Side-chain substitutions in a minibinder against nucleoside diphosphate kinase

The target, nucleoside diphosphate kinase, had the sequence: MTLSLLAMIKKIFSEEISVERTLVLVKPDGVQRGLIGEVIARFERRGLRLVAAKFMQVSQSLAEAHYAEHKGKVFYDGLISYITSAPVMAMVWEANNAVAAVRQTVGSTKPAESAPGTIRHDFGLEVGRNLIHASDKPETGEREVALWFKKEELVDWARDIDKWVFEK

The starting minibinder, 70 residues long, had the sequence: QERKLTNEEAIARVKEILIAEGKAEYAELVAAAMERAIRRRGMNFDGWTDEDIRKYLPEAFAPVYERLNQ

The site comprised the target's N-terminal helix, including I9, I12, F13, E16 and I17, a helical region running from about E139 to K151, and neighbouring strand and loop residues such as V19, E94 and D156. The binder met this surface with its second and third helices and the loop between them. All structures and binding outcomes described here were computed, and none was measured. Each design was made from, and compared with, the best one so far, called the working design.

The first design, L29S+R36A+R41F, altered helix 2. Binder L29 had touched target I17, P138, E139 and E142. Binder R36 had formed salt bridges to target E16 and E142 and hydrogen bonds to the backbone of E16 and V19, while binder R41 had paired with target E15 and E16. Predicted affinity fell sharply. The binder could not be placed reliably, possibly because the target's glutamates had lost their partners, although no single substitution could be blamed.

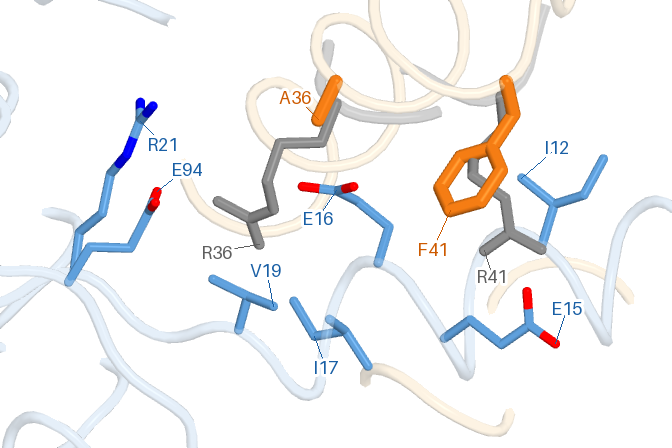
R36A and R41F near target E15, E16 and V19, with old side chains in gray, new ones in orange and target residues in blue. In every panel, a dashed line is a polar contact in that particular model; the text follows the consensus of the predictions, so the two can differ.

M43L changed a loop methionine that lay against target I9, I12 and F13. Predicted affinity hardly moved, and the starting design was retained. Leucine reached target I9 and I12 but not F13, suggesting that this position could do without the phenylalanine contact.

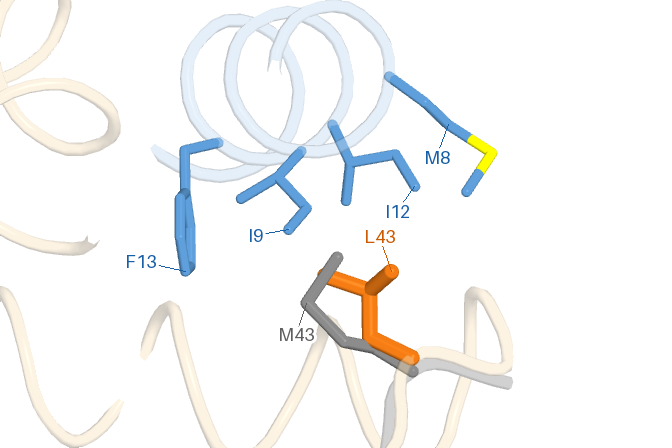
M43L beside target M8, I9, I12 and F13.

R36Q+R41S+E59G replaced both arginines facing target E16, along with a helix 3 glutamate that touched target L6 and paired with K10. This design underperformed badly in silico. No dependable binding geometry emerged, plausibly because neutral side chains could not replace the salt bridges removed from both helices.

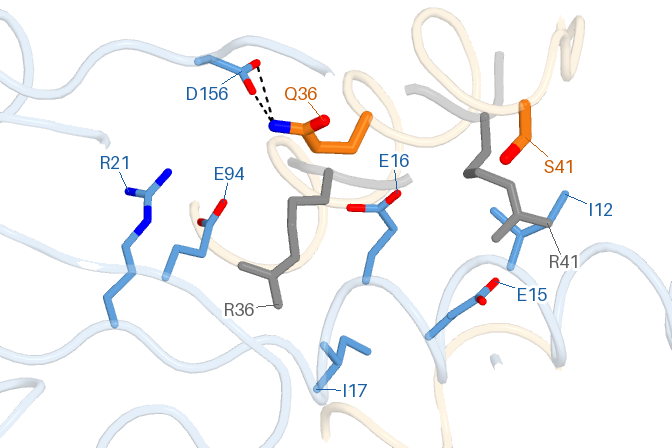
R36Q and R41S near target I12, E15 and E16.

In A32S+R40Y+R41M, the original helix 2 residues had respectively touched target E142, paired with E94 and D156, and paired with E15 and E16. The predicted effect was negative, and the binder's position became uncertain. Loss of positive charge opposite acidic residues was again a reasonable explanation, though the substitutions were not separated.

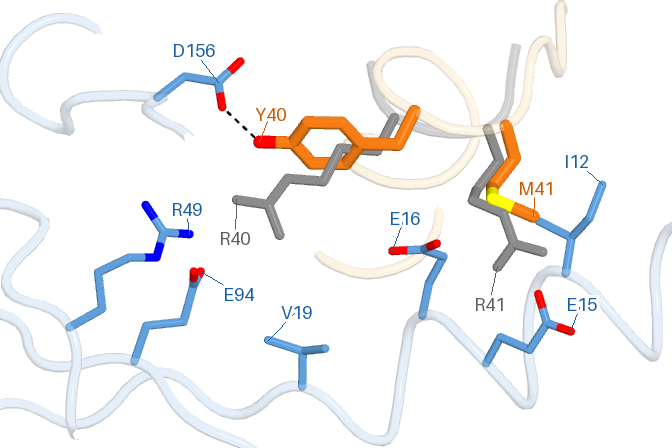
R40Y and R41M near target E15, E16, E94 and D156.

A33I replaced a helix 2 alanine that only grazed target F13, E16 and I17. Predicted affinity rose sharply, and this became the working design. Isoleucine rested against target F13 and I17, which also gained contacts from binder V64 and L68, respectively. The larger hydrophobic side chain probably filled space that alanine had left open, outweighing losses such as the salt bridge from binder R67 to target E20.

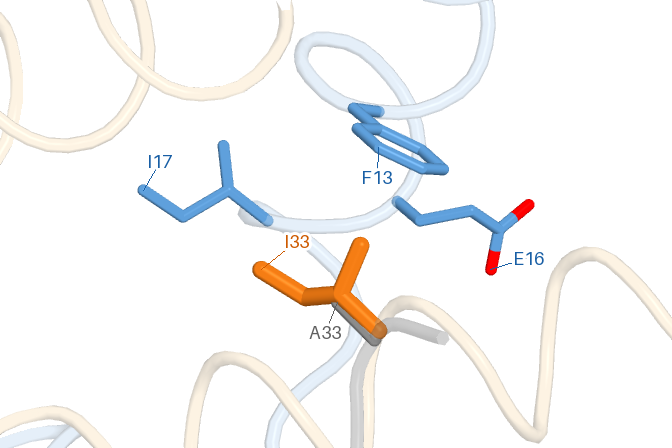
A33I beside target F13, E16 and I17.

I33V+R36K+E59N altered that isoleucine, the arginine paired with target E16 and E142, and the glutamate paired with target K10. The combination was expected to reduce affinity. Valine still touched target F13 and I17, and lysine kept the backbone hydrogen bonds, but the salt bridges from binder positions 36 and 59 disappeared. Poorer charge pairing, less hydrophobic bulk or both could have been responsible.

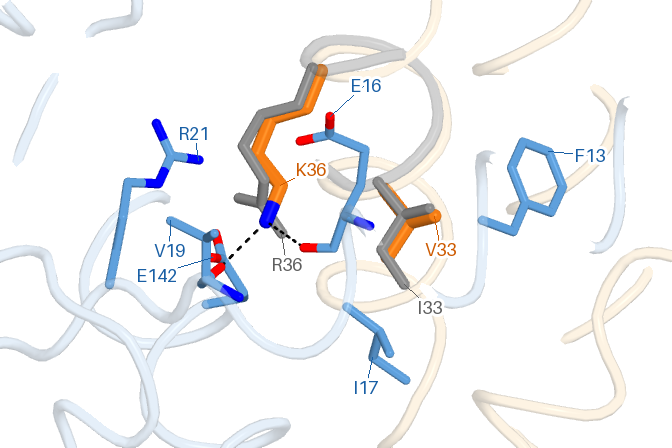
I33V and R36K near target F13, E16, I17 and E142.

E28Y exchanged a helix 2 glutamate lying along target E142, R143 and A146. The predicted effect was neutral, and the substitution was not kept. Tyrosine touched the same residues, while binder E35 lost its salt bridge to target K151. An aromatic ring apparently offered no net advantage here.

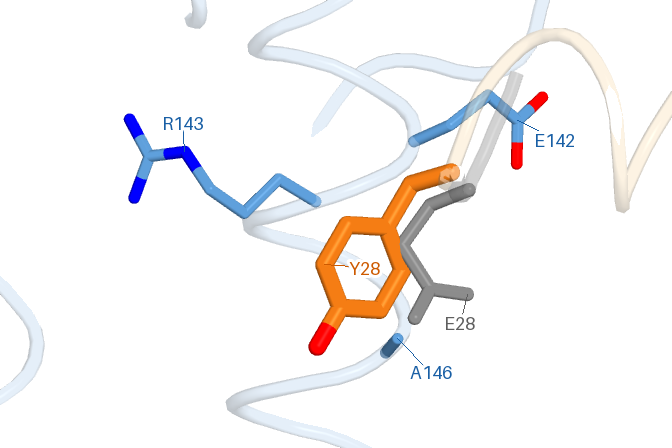
E28Y beside target E142, R143 and A146.

L29R replaced the helix 2 leucine that now contacted target E139 and E142. It underperformed the working design in silico. Arginine hydrogen-bonded to the backbone of target I17 and touched P138 and E142, but helix 3 of the binder lost contacts with target I9, F13 and I17. Despite its acidic surroundings, the long side chain may have disturbed how the binder sat.

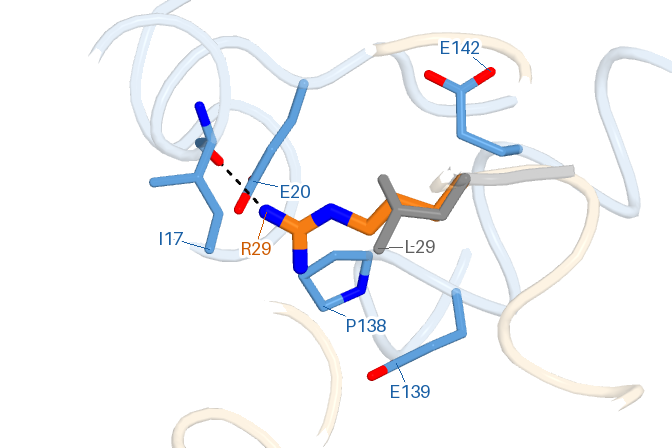
L29R near target I17, P138, E139 and E142.

R39A removed a helix 2 arginine that formed a salt bridge with target D156. Predicted affinity stayed about level, and the arginine was retained. Alanine scarcely reached the aspartate, but binder R40 also paired with it, which may have made R39 dispensable.

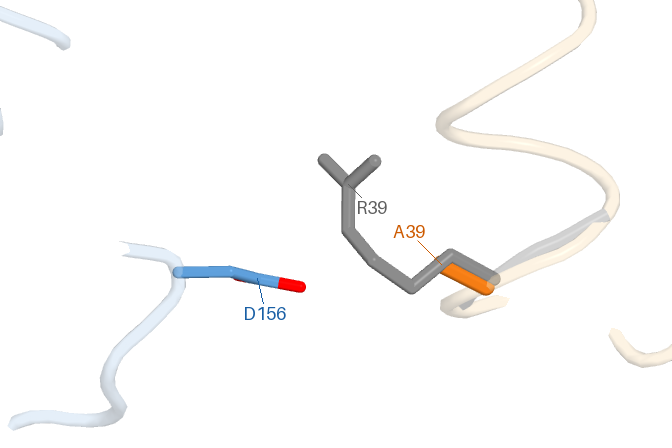
R39A beside target D156.

L29W returned to the leucine lying against target E139 and E142. Predicted affinity fell. Tryptophan additionally reached target I17 and P138, while binder V64 and L68 lost their contacts with target F13 and I17. As with arginine, a side chain larger than leucine seemed to gain local contacts at the expense of the overall fit.

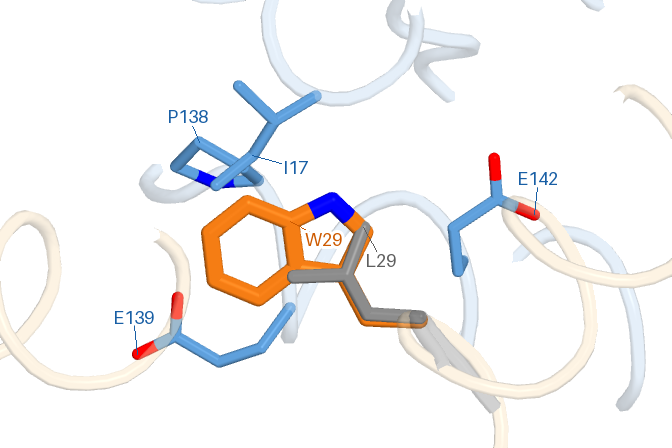
L29W near target I17, P138, E139 and E142.

L68K changed a leucine near the end of helix 3 that touched target I17 and P138. The design performed about as well in silico as the working design and was not adopted. Lysine only brushed target E139, and small contacts shifted elsewhere, suggesting that the leucine's contribution was minor or readily compensated.

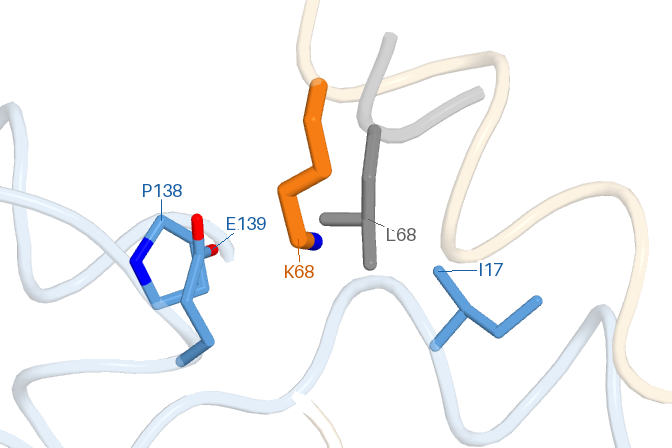
L68K near target I17, P138 and E139.

E25G+E35D+M43L combined changes in helix 2 and the loop. Binder E25 had sat near the like-charged target E139, binder E35 had paired with target K151, and binder M43 had touched target I9, I12 and F13. The predicted effect was positive, and all three were carried forward. Aspartate kept the salt bridge, leucine kept target I9 and I12, and glycine made almost no contact. Relief of charge repulsion was one possible reason, but this design could not establish it.

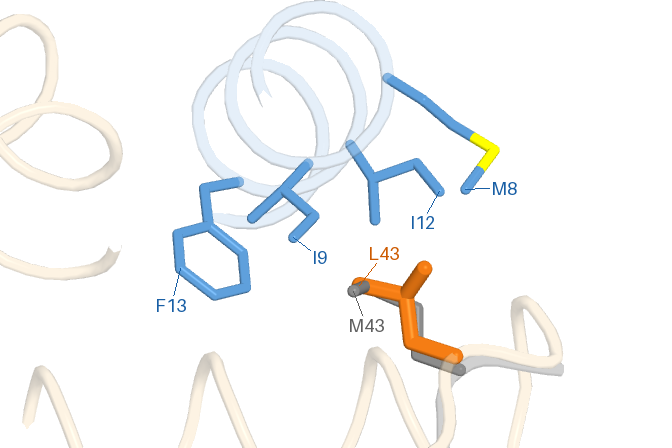
M43L with target M8, I9, I12 and F13.

P63V replaced a helix 3 proline that touched target K10. It outperformed the working design in silico and took its place. Valine contacted target F13 and S14 as well as K10, and binder Y56 gained target L5 and I9, while other contacts around target F13 rearranged. Valine may have fitted this surface better, and restoring a backbone amide hydrogen may also have steadied the helix.

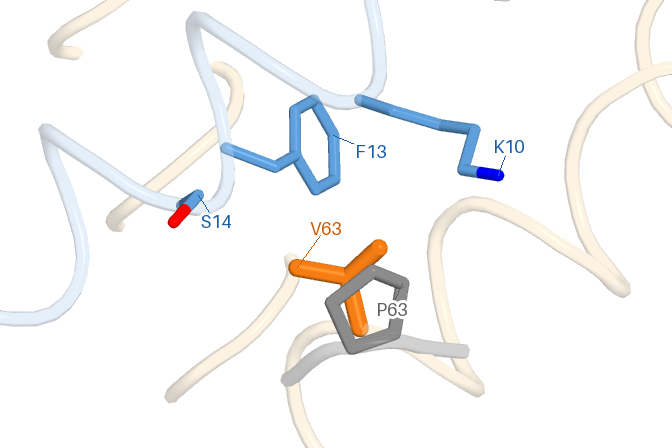
P63V beside target K10, F13 and S14.

L29K+I33F+R41D altered the leucine beside target E139 and E142, the isoleucine against target F13 and I17, and the arginine paired with target E15 and E16. Predicted affinity fell steeply, and the modelled complex was unreliable. Aspartate could have repelled the glutamates, while phenylalanine or lysine could have crowded the interface.

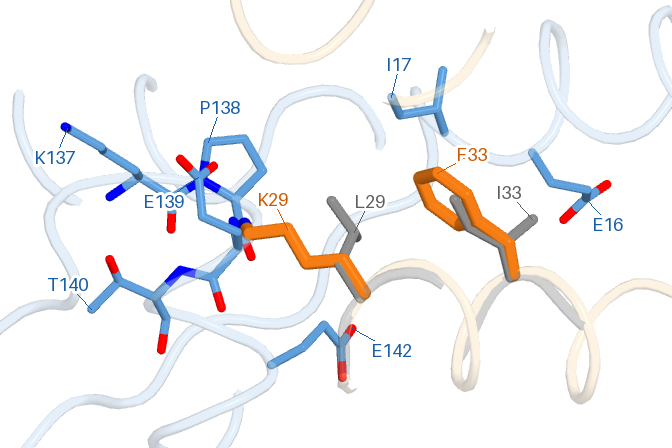
L29K and I33F laid onto the earlier design's pose, near target I17, P138, E139 and E142.

G25E restored the original glutamate where glycine had only skimmed target E139 and R143. Predicted affinity was essentially unchanged, and glycine stayed. The glutamate again lay near target E139, so this repulsion appeared to matter little. Since M43L alone had also been neutral, the earlier gain may have come from E35D or from the combination, though E35D was never tested alone.

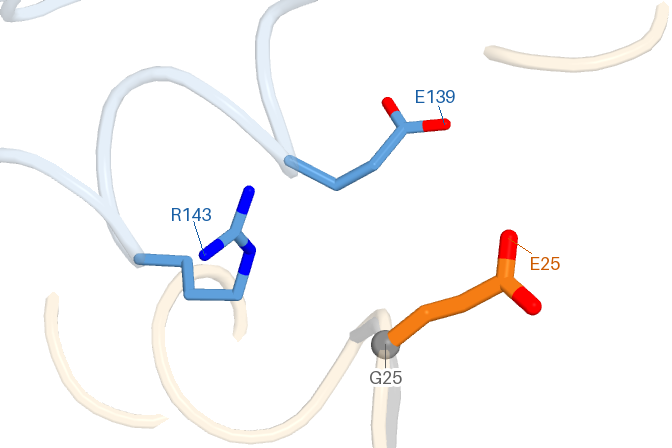
G25E beside target E139 and R143.

I19A+R39K+A60D changed a helix 1 isoleucine with no persistent target contact, the arginine paired with target D156, and a helix 3 alanine against target F13. The predicted effect was strongly negative, with no trustworthy placement of the binder. Because position 39 had tolerated alanine, the likelier causes were a charge pressed against the phenylalanine or a loosened binder fold from I19A.

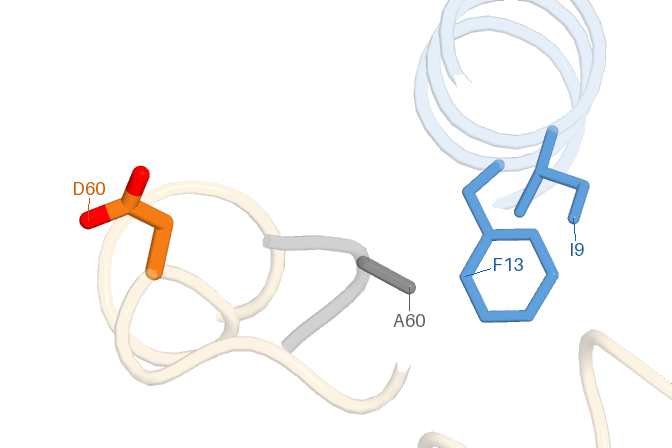
A60D laid onto the earlier design's pose, near target I9 and F13.

V63Y replaced the valine resting on target K10, F13 and S14. It was expected to reduce affinity greatly. Tyrosine retained only the S14 contact, and binder R67 lost a hydrogen bond to target S18. The ring was probably too large for a space that had accommodated proline and valine.

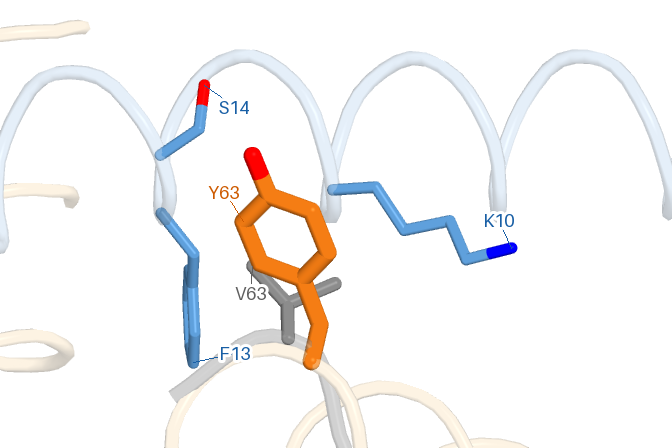
V63Y beside target K10, F13 and S14.

I33P exchanged the isoleucine that lay against target F13 and I17. The design underperformed by a wide margin in silico. Proline still touched both residues, as well as target E16, so its own contacts did not explain the result. It more likely distorted helix 2, consistent with binder Y26 and M34 losing touch with target E139 and F13.

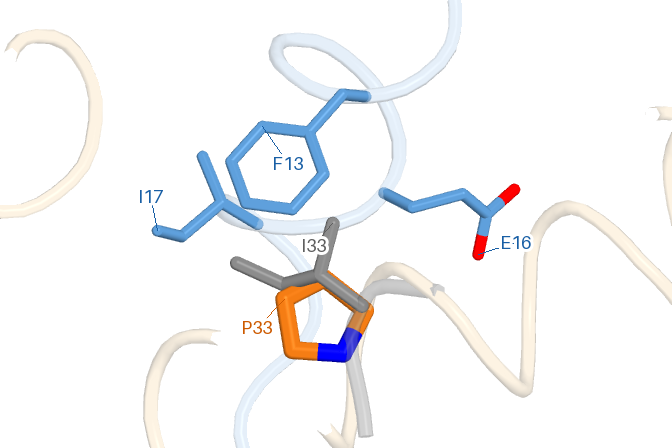
I33P beside target F13, E16 and I17.

The best design overall carried E25G+A33I+E35D+M43L+P63V. It far outperformed the starting design in silico, and its interface was modelled with confidence.

Its sequence was: QERKLTNEEAIARVKEILIAEGKAGYAELVAAIMDRAIRRRGLNFDGWTDEDIRKYLPEAFAVVYERLNQ

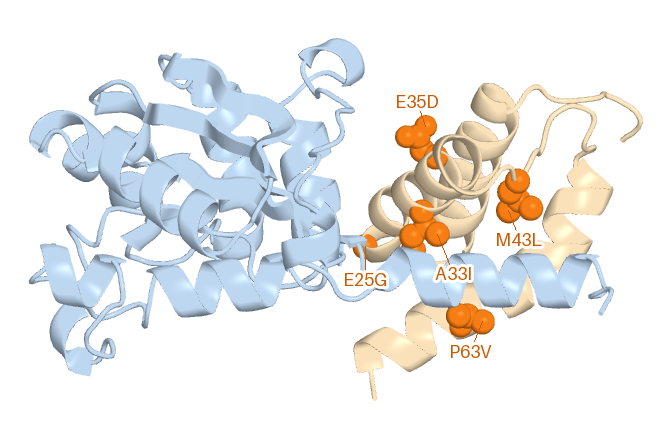
The whole final complex, with the target in pale blue, the binder in pale orange and side chains that differ from the start as orange spheres.

The predictions favored a binder that covered target F13 and I17 with hydrophobic side chains of moderate size. Isoleucine at binder position 33 gave the clearest gain, followed by valine at 63, with a small nonpolar residue at 60 alongside. They also favored keeping binder R36, R40 and R41 opposite target E15, E16, E94, E142 and D156, although these arginines were only ever changed together with other residues. Acidic side chains at binder positions 35 and 59 complemented target K151 and K10, and leucine was the best residue tried at position 29.

Binder positions 25, 28, 39, 43 and 68 each tolerated the single substitution tested. The predictions disfavored larger residues at 29, an aromatic ring at 63 and proline at 33, as well as combinations that stripped the arginine cluster or placed a charge against target F13.